Side-chain swaps in a minibinder against a Thermosipho ferredoxin

The starting design is a 91-residue minibinder that lays its first two helices against a mostly helical patch of a thioredoxin-like [2Fe-2S] ferredoxin from Thermosipho. All structures and binding effects described here come from computer prediction, with none measured at the bench.

Target sequence: MNNLKKINVEICVGTACHLMGSNALVNMVETLSDEVKKHLNFKYSLCFGDCNKGHTPPIVRVNDTTYTSVTPEKLREIIFSCLEEIK

Starting design: MSKKAFAEFLLDEFDFLMKMLKKRGKRAFKLARLFMKSDVKEDKRLNKRVDRFFDEKIKPILEKSDKLSEKDVKKFRKDFKKIIKEFLKEN

Predicted complex (target, then binder):
């Protein structure tokens, strides 16, 4: 049985998200401790379709939920909340 | 990272964690404590002081009120800065 649950974090690094500051999100995730990071499956993805739906970059998908206008602080809150659910 | 830069990082992390304890209440305590302990795990003395601060100052308030008030956060921030100042003076 798999006993360690992980949170899938996909940060969009497509052109629109990059111009709107997705680098700051990547940098914030890198400051998280190893103890926190062990619960994260971190992935970069190209933003597809979400910008065409009028969503404001940067776009982040955490598990099956898509978040828009994501700042480093907002992403920290999202990660904190998801970790709280699996612990 | 310089000791001073690390202290500034810890205060920023503390501010974030107090925000979470205001918003989400007692249920967030265990994880907030884990975040801070993980940041300071390499300094045994600082880790012990942080543990004590969370367990003796923060946890009792959450047990009574569930969520921190703005006054609680301001008081705890002042107390945490004292821990940071002591850390900065140590070798």
């Amino acid at each position: 049985m798999n006993n360690l649950k992980k949170i899938n974090v996909e940060i969009c690094v497509g052109t629109a998200c990059h111009l709107m500051g997705s680098n700051a999100l990547v940098n914030m995730v890198e400051t998280l401790s190893d103890e926190v990071k062990k619960h994260l499956n971190f992935k970069y993805s190209l933003c597809f379709g979400d910008c065409n739906k009028g969503h404001t970059p940067p776009i982040v998908r955490v598990n099956d939920t898509t978040y828009t206008s994501v700042t480093p602080e907002k992403l920290r809150e999202i990660i904190f909340s998801c970790l709280e659910e699996i612990k | 990272m310089s000791k001073k830069a690390f202290a500034e990082f810890l205060l920023d992390e503390f501010d974030f964690l107090m925000k979470m304890l205001k918003k989400r209440g007692k249920r967030a305590f265990k994880l907030a404590r884990l975040f801070m302990k993980s940041d300071v795990k390499e300094d045994k003395r600082l880790n012990k002081r942080v543990d004590r601060f969370f367990d003796e100052k923060i946890k009792p308030i959450l047990e009574k009120s569930d969520k921190l008030s703005e006054k609680d956060v301001k008081k705890f921030r002042k107390d945490f800065k004292k821990i940071i100042k002591e850390f900065l003076k140590e070798n």

The binder's F16, L17 and M20 on helix 1, and A28, L31, A32 and F35 on helix 2, gather around the target's F80. Salt bridges border this nonpolar patch: the binder's D12 and E13 pair with the target's R76, while its K19, K23, R24 and R27 reach the target's E73, E77 and E84. Each trial alters the working design, meaning the best so far, and is compared with it.

1. A28->S changes a small helix 2 residue that rests on the target's F80. With this swap, the binder may well bind just as before. Serine keeps the F80 contact and adds a hydrogen bond to the target's E84, whose value is perhaps offset by the cost of taking a hydroxyl out of water. The working design keeps alanine.

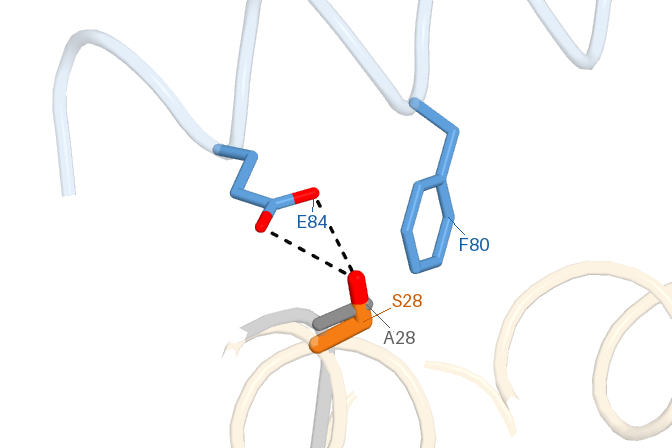
A28->S beside the target's F80 and E84, with the old side chain gray, the new one orange and target residues blue. Only one of the repeated predictions is pictured each time, with dashes for its possible hydrogen bonds; only those that persist from model to model count as bonds in the text.

2. E13->S and R24->N both alter helix 1. E13 forms a salt bridge with the target's R76, while R24 hydrogen-bonds to its S81 and pairs with its E84. As a variant of the working design, this is predicted to be a far weaker binder, and it has no reliable placement on the target. Short, neutral side chains probably cannot replace those charge pairs, though either swap could be responsible. Both are dropped.

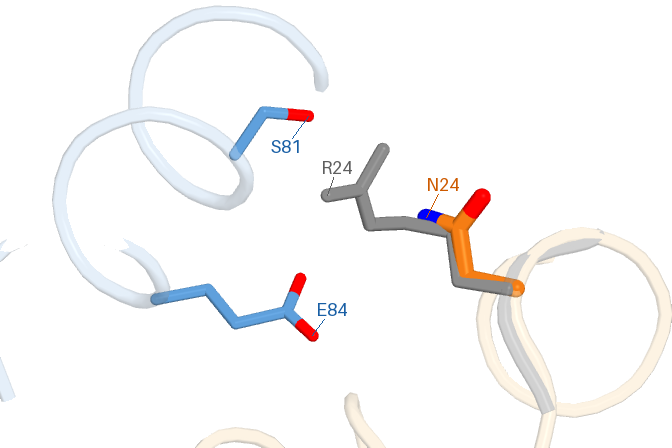
R24->N laid onto the earlier pose, with the target's S81 and E84.

3. K19->D reverses a charge that pairs with the target's E73 and E77, and A28->K lengthens a side chain touching its F80. The binder is now expected to bind much less readily, and its position becomes uncertain. Aspartate would face like charges, and lysine may not fit where alanine sat. Neither is kept.

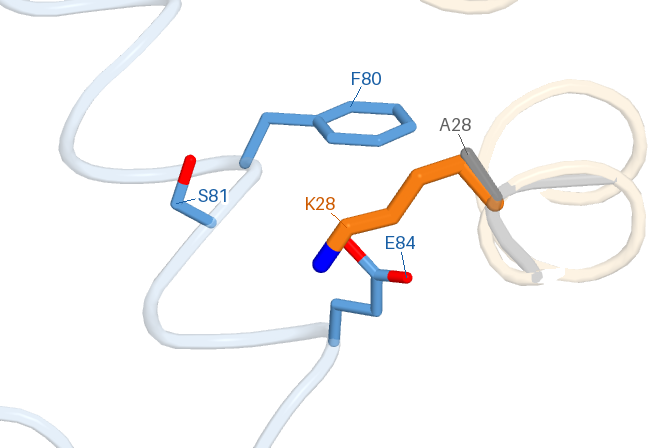
A28->K laid onto the earlier pose, with the target's F80, S81 and E84.

4. K19->R changes the same helix 1 lysine, while L34->W replaces a helix 2 leucine lying against the target's E35 and K87. Applied to the working design, the pair favors binding in the prediction. R19 pairs with E73 alone. W34 keeps the leucine's contacts and extends to the target's V36 and H39, and the binder's S38 and K41 now meet the target's E35. The broad ring plausibly widens the interface, although the swaps share the credit. Both are carried forward.

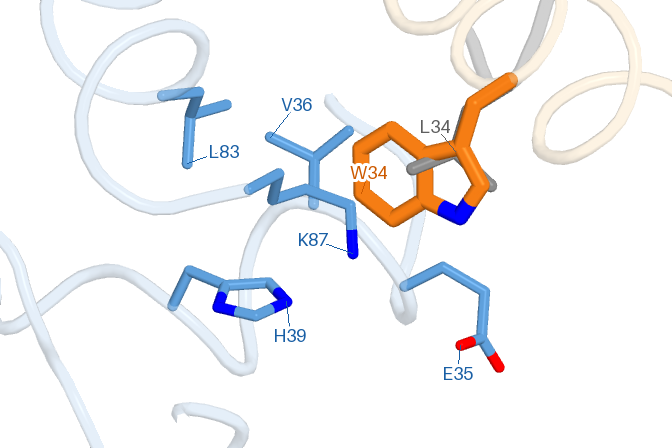
L34->W with the target's E35, V36, H39, L83 and K87.

5. M20->Q replaces a helix 1 residue touching the target's E77 and F80, and F35->M a helix 2 residue touching its V36, F80 and L83. For this pair, predicted binding is higher. Q20 retains F80, and M35 retains V36 and F80. The binder's F16 gains the target's E73 and its R24 hydrogen-bonds to the backbone of the target's E77, while its A32 leaves F80. Flexible methionine may let the helices settle differently, but the contacts do not clearly explain the gain. Both swaps join the working design.

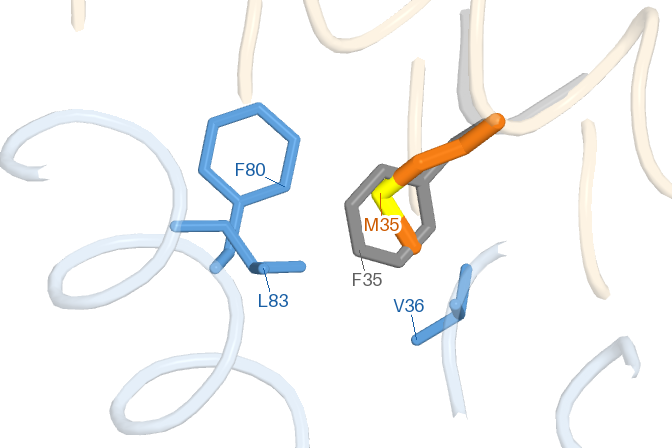
F35->M with the target's V36, F80 and L83.

6. R19->K restores lysine where arginine pairs with the target's E73, close to its like-charged R76. W34->M removes the ring spanning the target's E35, V36, H39 and K87. Carrying both, the binder is predicted to attach far less firmly. K19 pairs with E77 instead, M34 reaches only E35 and K87, and the binder's K41 loses its salt bridge to E35. This largely undoes trial 4, again without separating the positions. R19 and W34 stay.

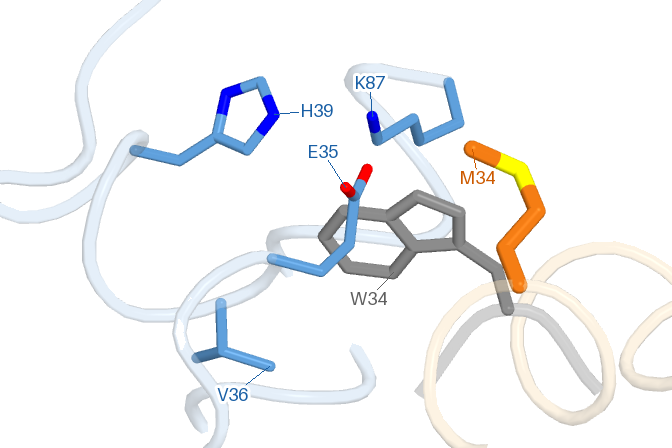
W34->M with the target's E35, V36, H39 and K87.

7. E13->R reverses the charge paired with the target's R76, and L17->Q makes a helix 1 contact with its F80 polar. With these swaps, the binder may well bind far less avidly, and no dependable pose emerges. Repulsion between arginines and poorer nonpolar packing are both plausible causes. The working design is unchanged.

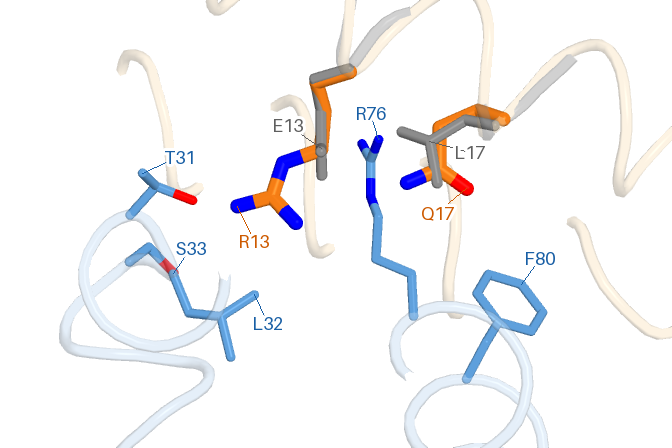
E13->R and L17->Q laid onto the earlier pose, with the target's T31, L32, S33, R76 and F80.

8. E13->R again replaces the partner of the target's R76, now with L17->I at the F80 contact. This variant is predicted to be a much weaker binder, also without a settled pose. Keeping position 17 nonpolar brings no rescue, which casts suspicion on the charge reversal. However, isoleucine branches near the backbone and could fit poorly too. Both are discarded.

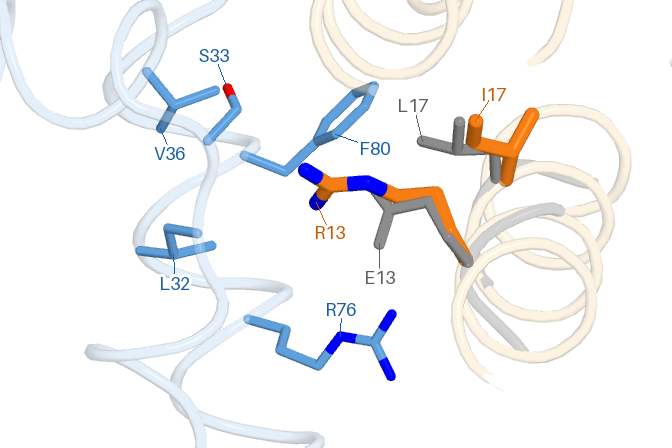
E13->R and L17->I laid onto the earlier pose, with the target's L32, S33, V36, R76 and F80.

9. D39->H replaces a helix 2 aspartate that only grazes S33, in a loop of the target. The binder is now expected to bind more readily. Its new histidine lies against S33, and its neighboring S38 gains a hydrogen bond to the same residue. This lone swap earns the credit, probably because the ring offers more contact surface and removes a negative charge near the target's E35. It enters the working design.

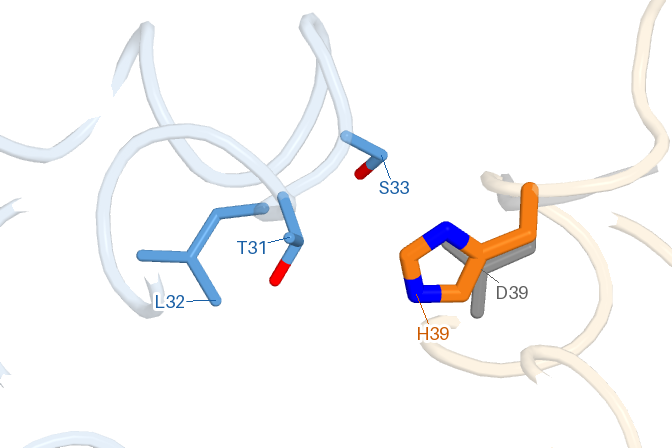
D39->H with the target's T31, L32 and S33.

10. F16->Q replaces the helix 1 ring lying across the target's E73, R76, E77 and F80, and A28->R enlarges another F80 contact. Applied to the working design, the pair strongly disfavors predicted binding, leaving the pose unresolved. Glutamine lacks the ring's broad nonpolar face, and arginine may crowd F80. Neither is adopted.

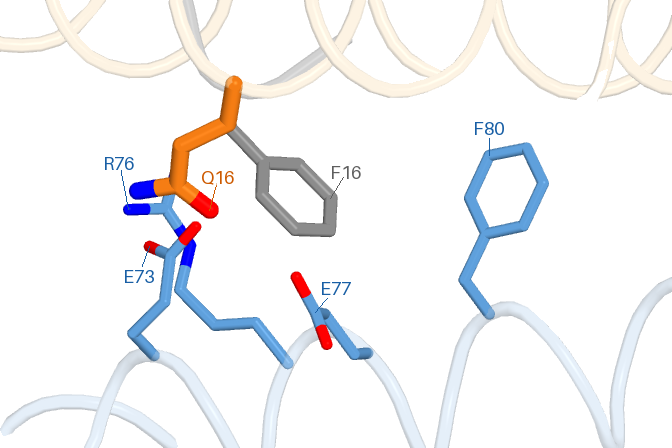
F16->Q laid onto the earlier pose, with the target's E73, R76, E77 and F80.

11. F16->R puts a charge on that same stretch of the target, while W34->F shrinks the ring against its E35, V36, H39 and K87. For this pair, computed binding is far lower, with no trustworthy placement. Arginine would sit beside the target's R76, and phenylalanine may cover less than tryptophan does. The original rings remain.

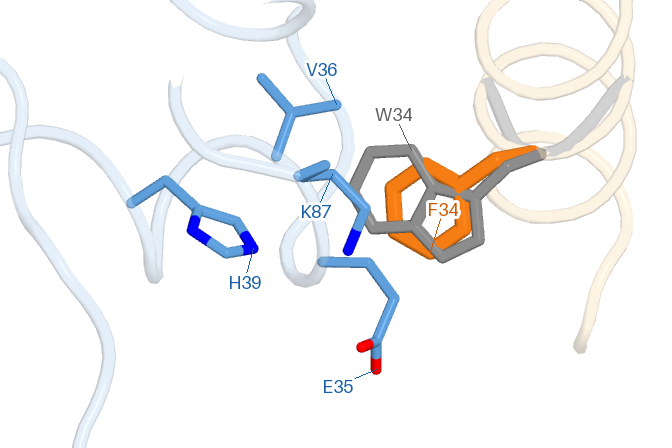
W34->F laid onto the earlier pose, with the target's E35, V36, H39 and K87.

12. R24->Q replaces an arginine now touching the target's F80, S81 and E84. M35->I replaces a methionine now touching its V36, F80 and L83. Carrying these swaps, the binder is expected to attach much less firmly. Q24 merely brushes F80 and E84, without the hydrogen bond or salt bridge, and I35 keeps only F80. Both replacements seem to lack the reach of the originals, and both are dropped.

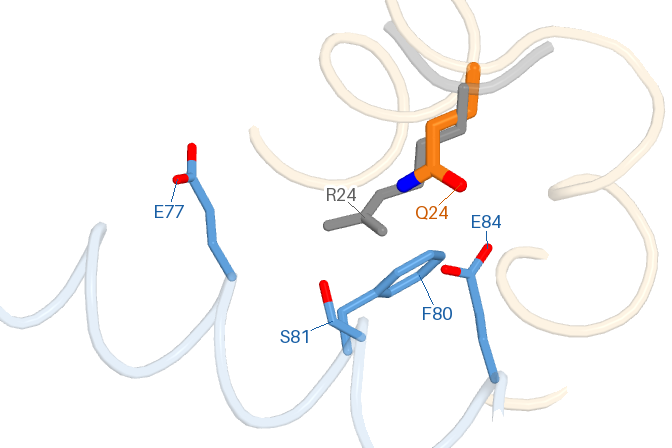
R24->Q with the target's E77, F80, S81 and E84.

13. F16->D puts an acid in place of the ring on the target's E73, R76, E77 and F80, and A28->Y puts a ring in place of the methyl on F80. With both, the binder may well bind far less avidly, and the model cannot place it with confidence. Aspartate would give up packing and approach the glutamates, while tyrosine is probably too bulky. The working design stands.

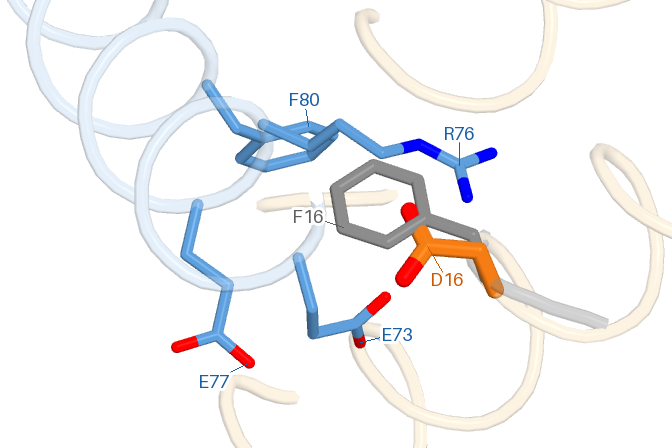
F16->D laid onto the earlier pose, with the target's E73, R76, E77 and F80.

14. L17->Y and A28->M enlarge side chains that meet the target's F80 from helix 1 and helix 2. As a variant of the working design, this is a far weaker binder in the prediction, with an uncertain pose. Both newcomers can pack against an aromatic ring, so lack of room is the likelier problem, at one position or both. Neither is retained.

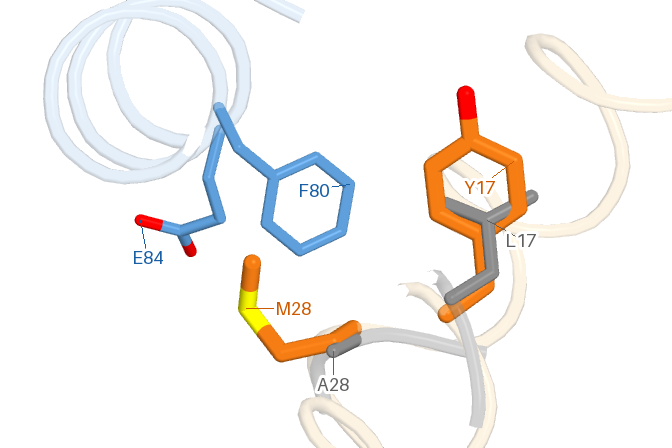
A28->M and L17->Y with the target's F80 and E84.

15. Q20->W replaces the helix 1 glutamine resting on the target's F80. The binder is now predicted to bind much less readily. Tryptophan itself touches more, reaching the target's E77, F80 and S81. However, the binder's R24 loses its F80 contact and S81 hydrogen bond, and its D12 loses the salt bridge to the target's R76. The large ring seems to gain contacts by displacing its neighbors, and Q20 stays.

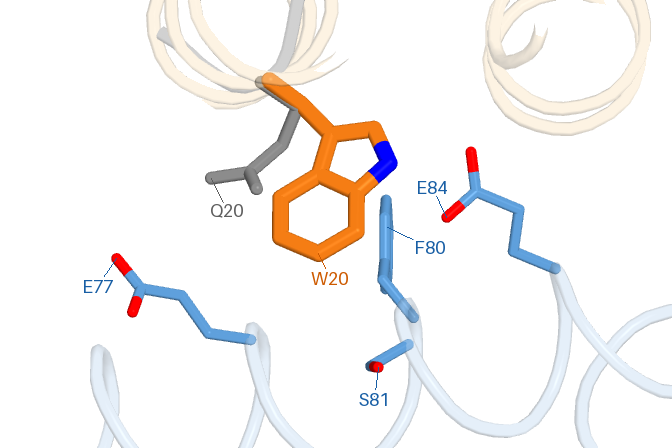
Q20->W with the target's E77, F80, S81 and E84.

16. R27->K changes a helix 2 partner of the target's E84, and W34->E replaces the ring on its E35, V36, H39 and K87. Applied to the working design, these swaps disfavor modelled binding. K27 hardly reaches E84. E34 pairs with K87 but sits near the like-charged E35, against which the binder's S38 and K41 no longer pack. The new salt bridge apparently cannot repay these losses, and both swaps are set aside.

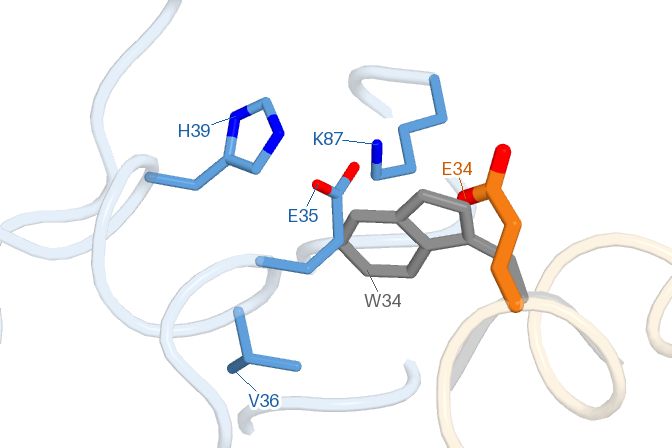
W34->E with the target's E35, V36, H39 and K87.

17. W34->R puts a positive charge in place of that ring, and H39->Q replaces the binder's histidine against the target's S33. For this pair, predicted binding is lower. R34 pairs with the target's E35 but leaves its V36, H39 and K87 uncovered. Q39 keeps S33 and hydrogen-bonds to the backbone of the target's T31, while the binder's S38 loses its bond to S33. Added polar bonds again seem a poor trade for the ring's coverage, though Q39 may contribute. Neither is kept.

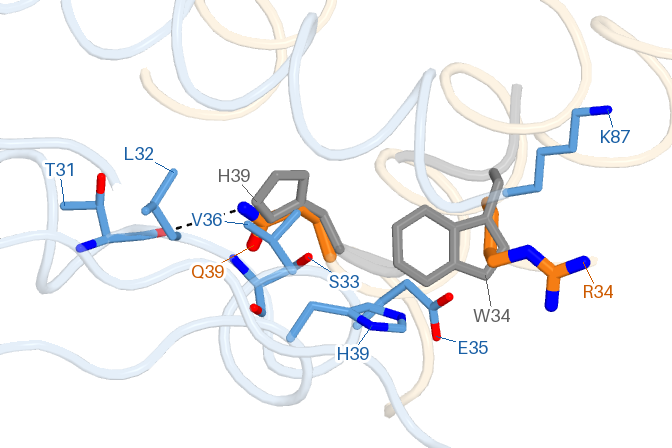
W34->R and H39->Q with the target's T31, L32, S33, E35, V36, H39 and K87.

18. E13->M and R19->W replace the helix 1 residues that pair with the target's R76 and E73, respectively. Carrying both, the binder is expected to attach less firmly. M13 lies against R76 without a salt bridge, W19 finds no lasting contact, and the binder's F16 loses E73. Nonpolar side chains appear ill suited to this charged border, so the working design is unchanged.

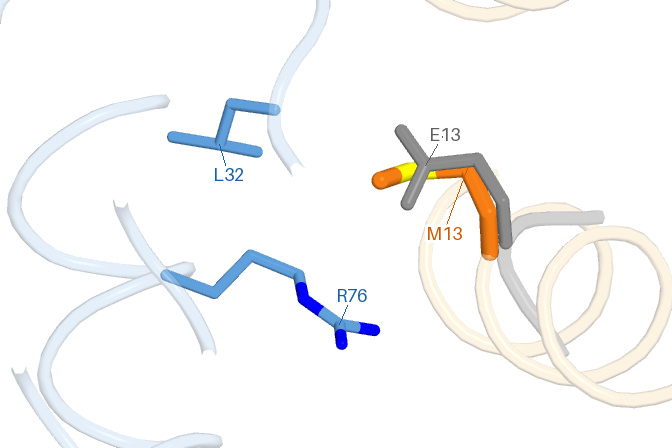
E13->M with the target's L32 and R76.

The best design overall is the one from trial 9, carrying K19->R, M20->Q, L34->W, F35->M and D39->H. It is predicted to bind far better than the start, with a confidently modelled interface.

Final design: MSKKAFAEFLLDEFDFLMRQLKKRGKRAFKLARWMMKSHVKEDKRLNKRVDRFFDEKIKPILEKSDKLSEKDVKKFRKDFKKIIKEFLKEN

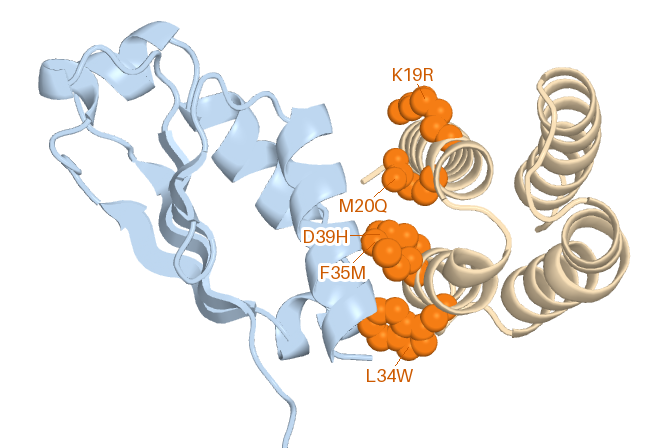
The final complex, with the target pale blue, the binder pale orange and side chains that differ from the start as orange spheres.

The predictions favor a close fit around the target's F80: an aromatic ring at binder position 16, leucines at 17 and 31, glutamine at 20, a small residue at 28 and flexible methionine at 35. Tryptophan at 20 is unfavorable by itself. Every variant with a large residue at 28, or a polar one at 16, also fares badly, although each carries a second swap.

Around that center, the predictions favor complementary charges, with acids at binder positions 12 and 13 for the target's R76, and long basic side chains at 19, 23, 24 and 27 for its E73, E77 and E84. Further along helix 2, they favor tryptophan at 34, covering the target's E35, V36, H39 and K87, and histidine at 39 against its S33. The changes to avoid are those that crowd F80, remove or reverse the bordering charges, or trade the broad ring at 34 for a smaller or charged side chain.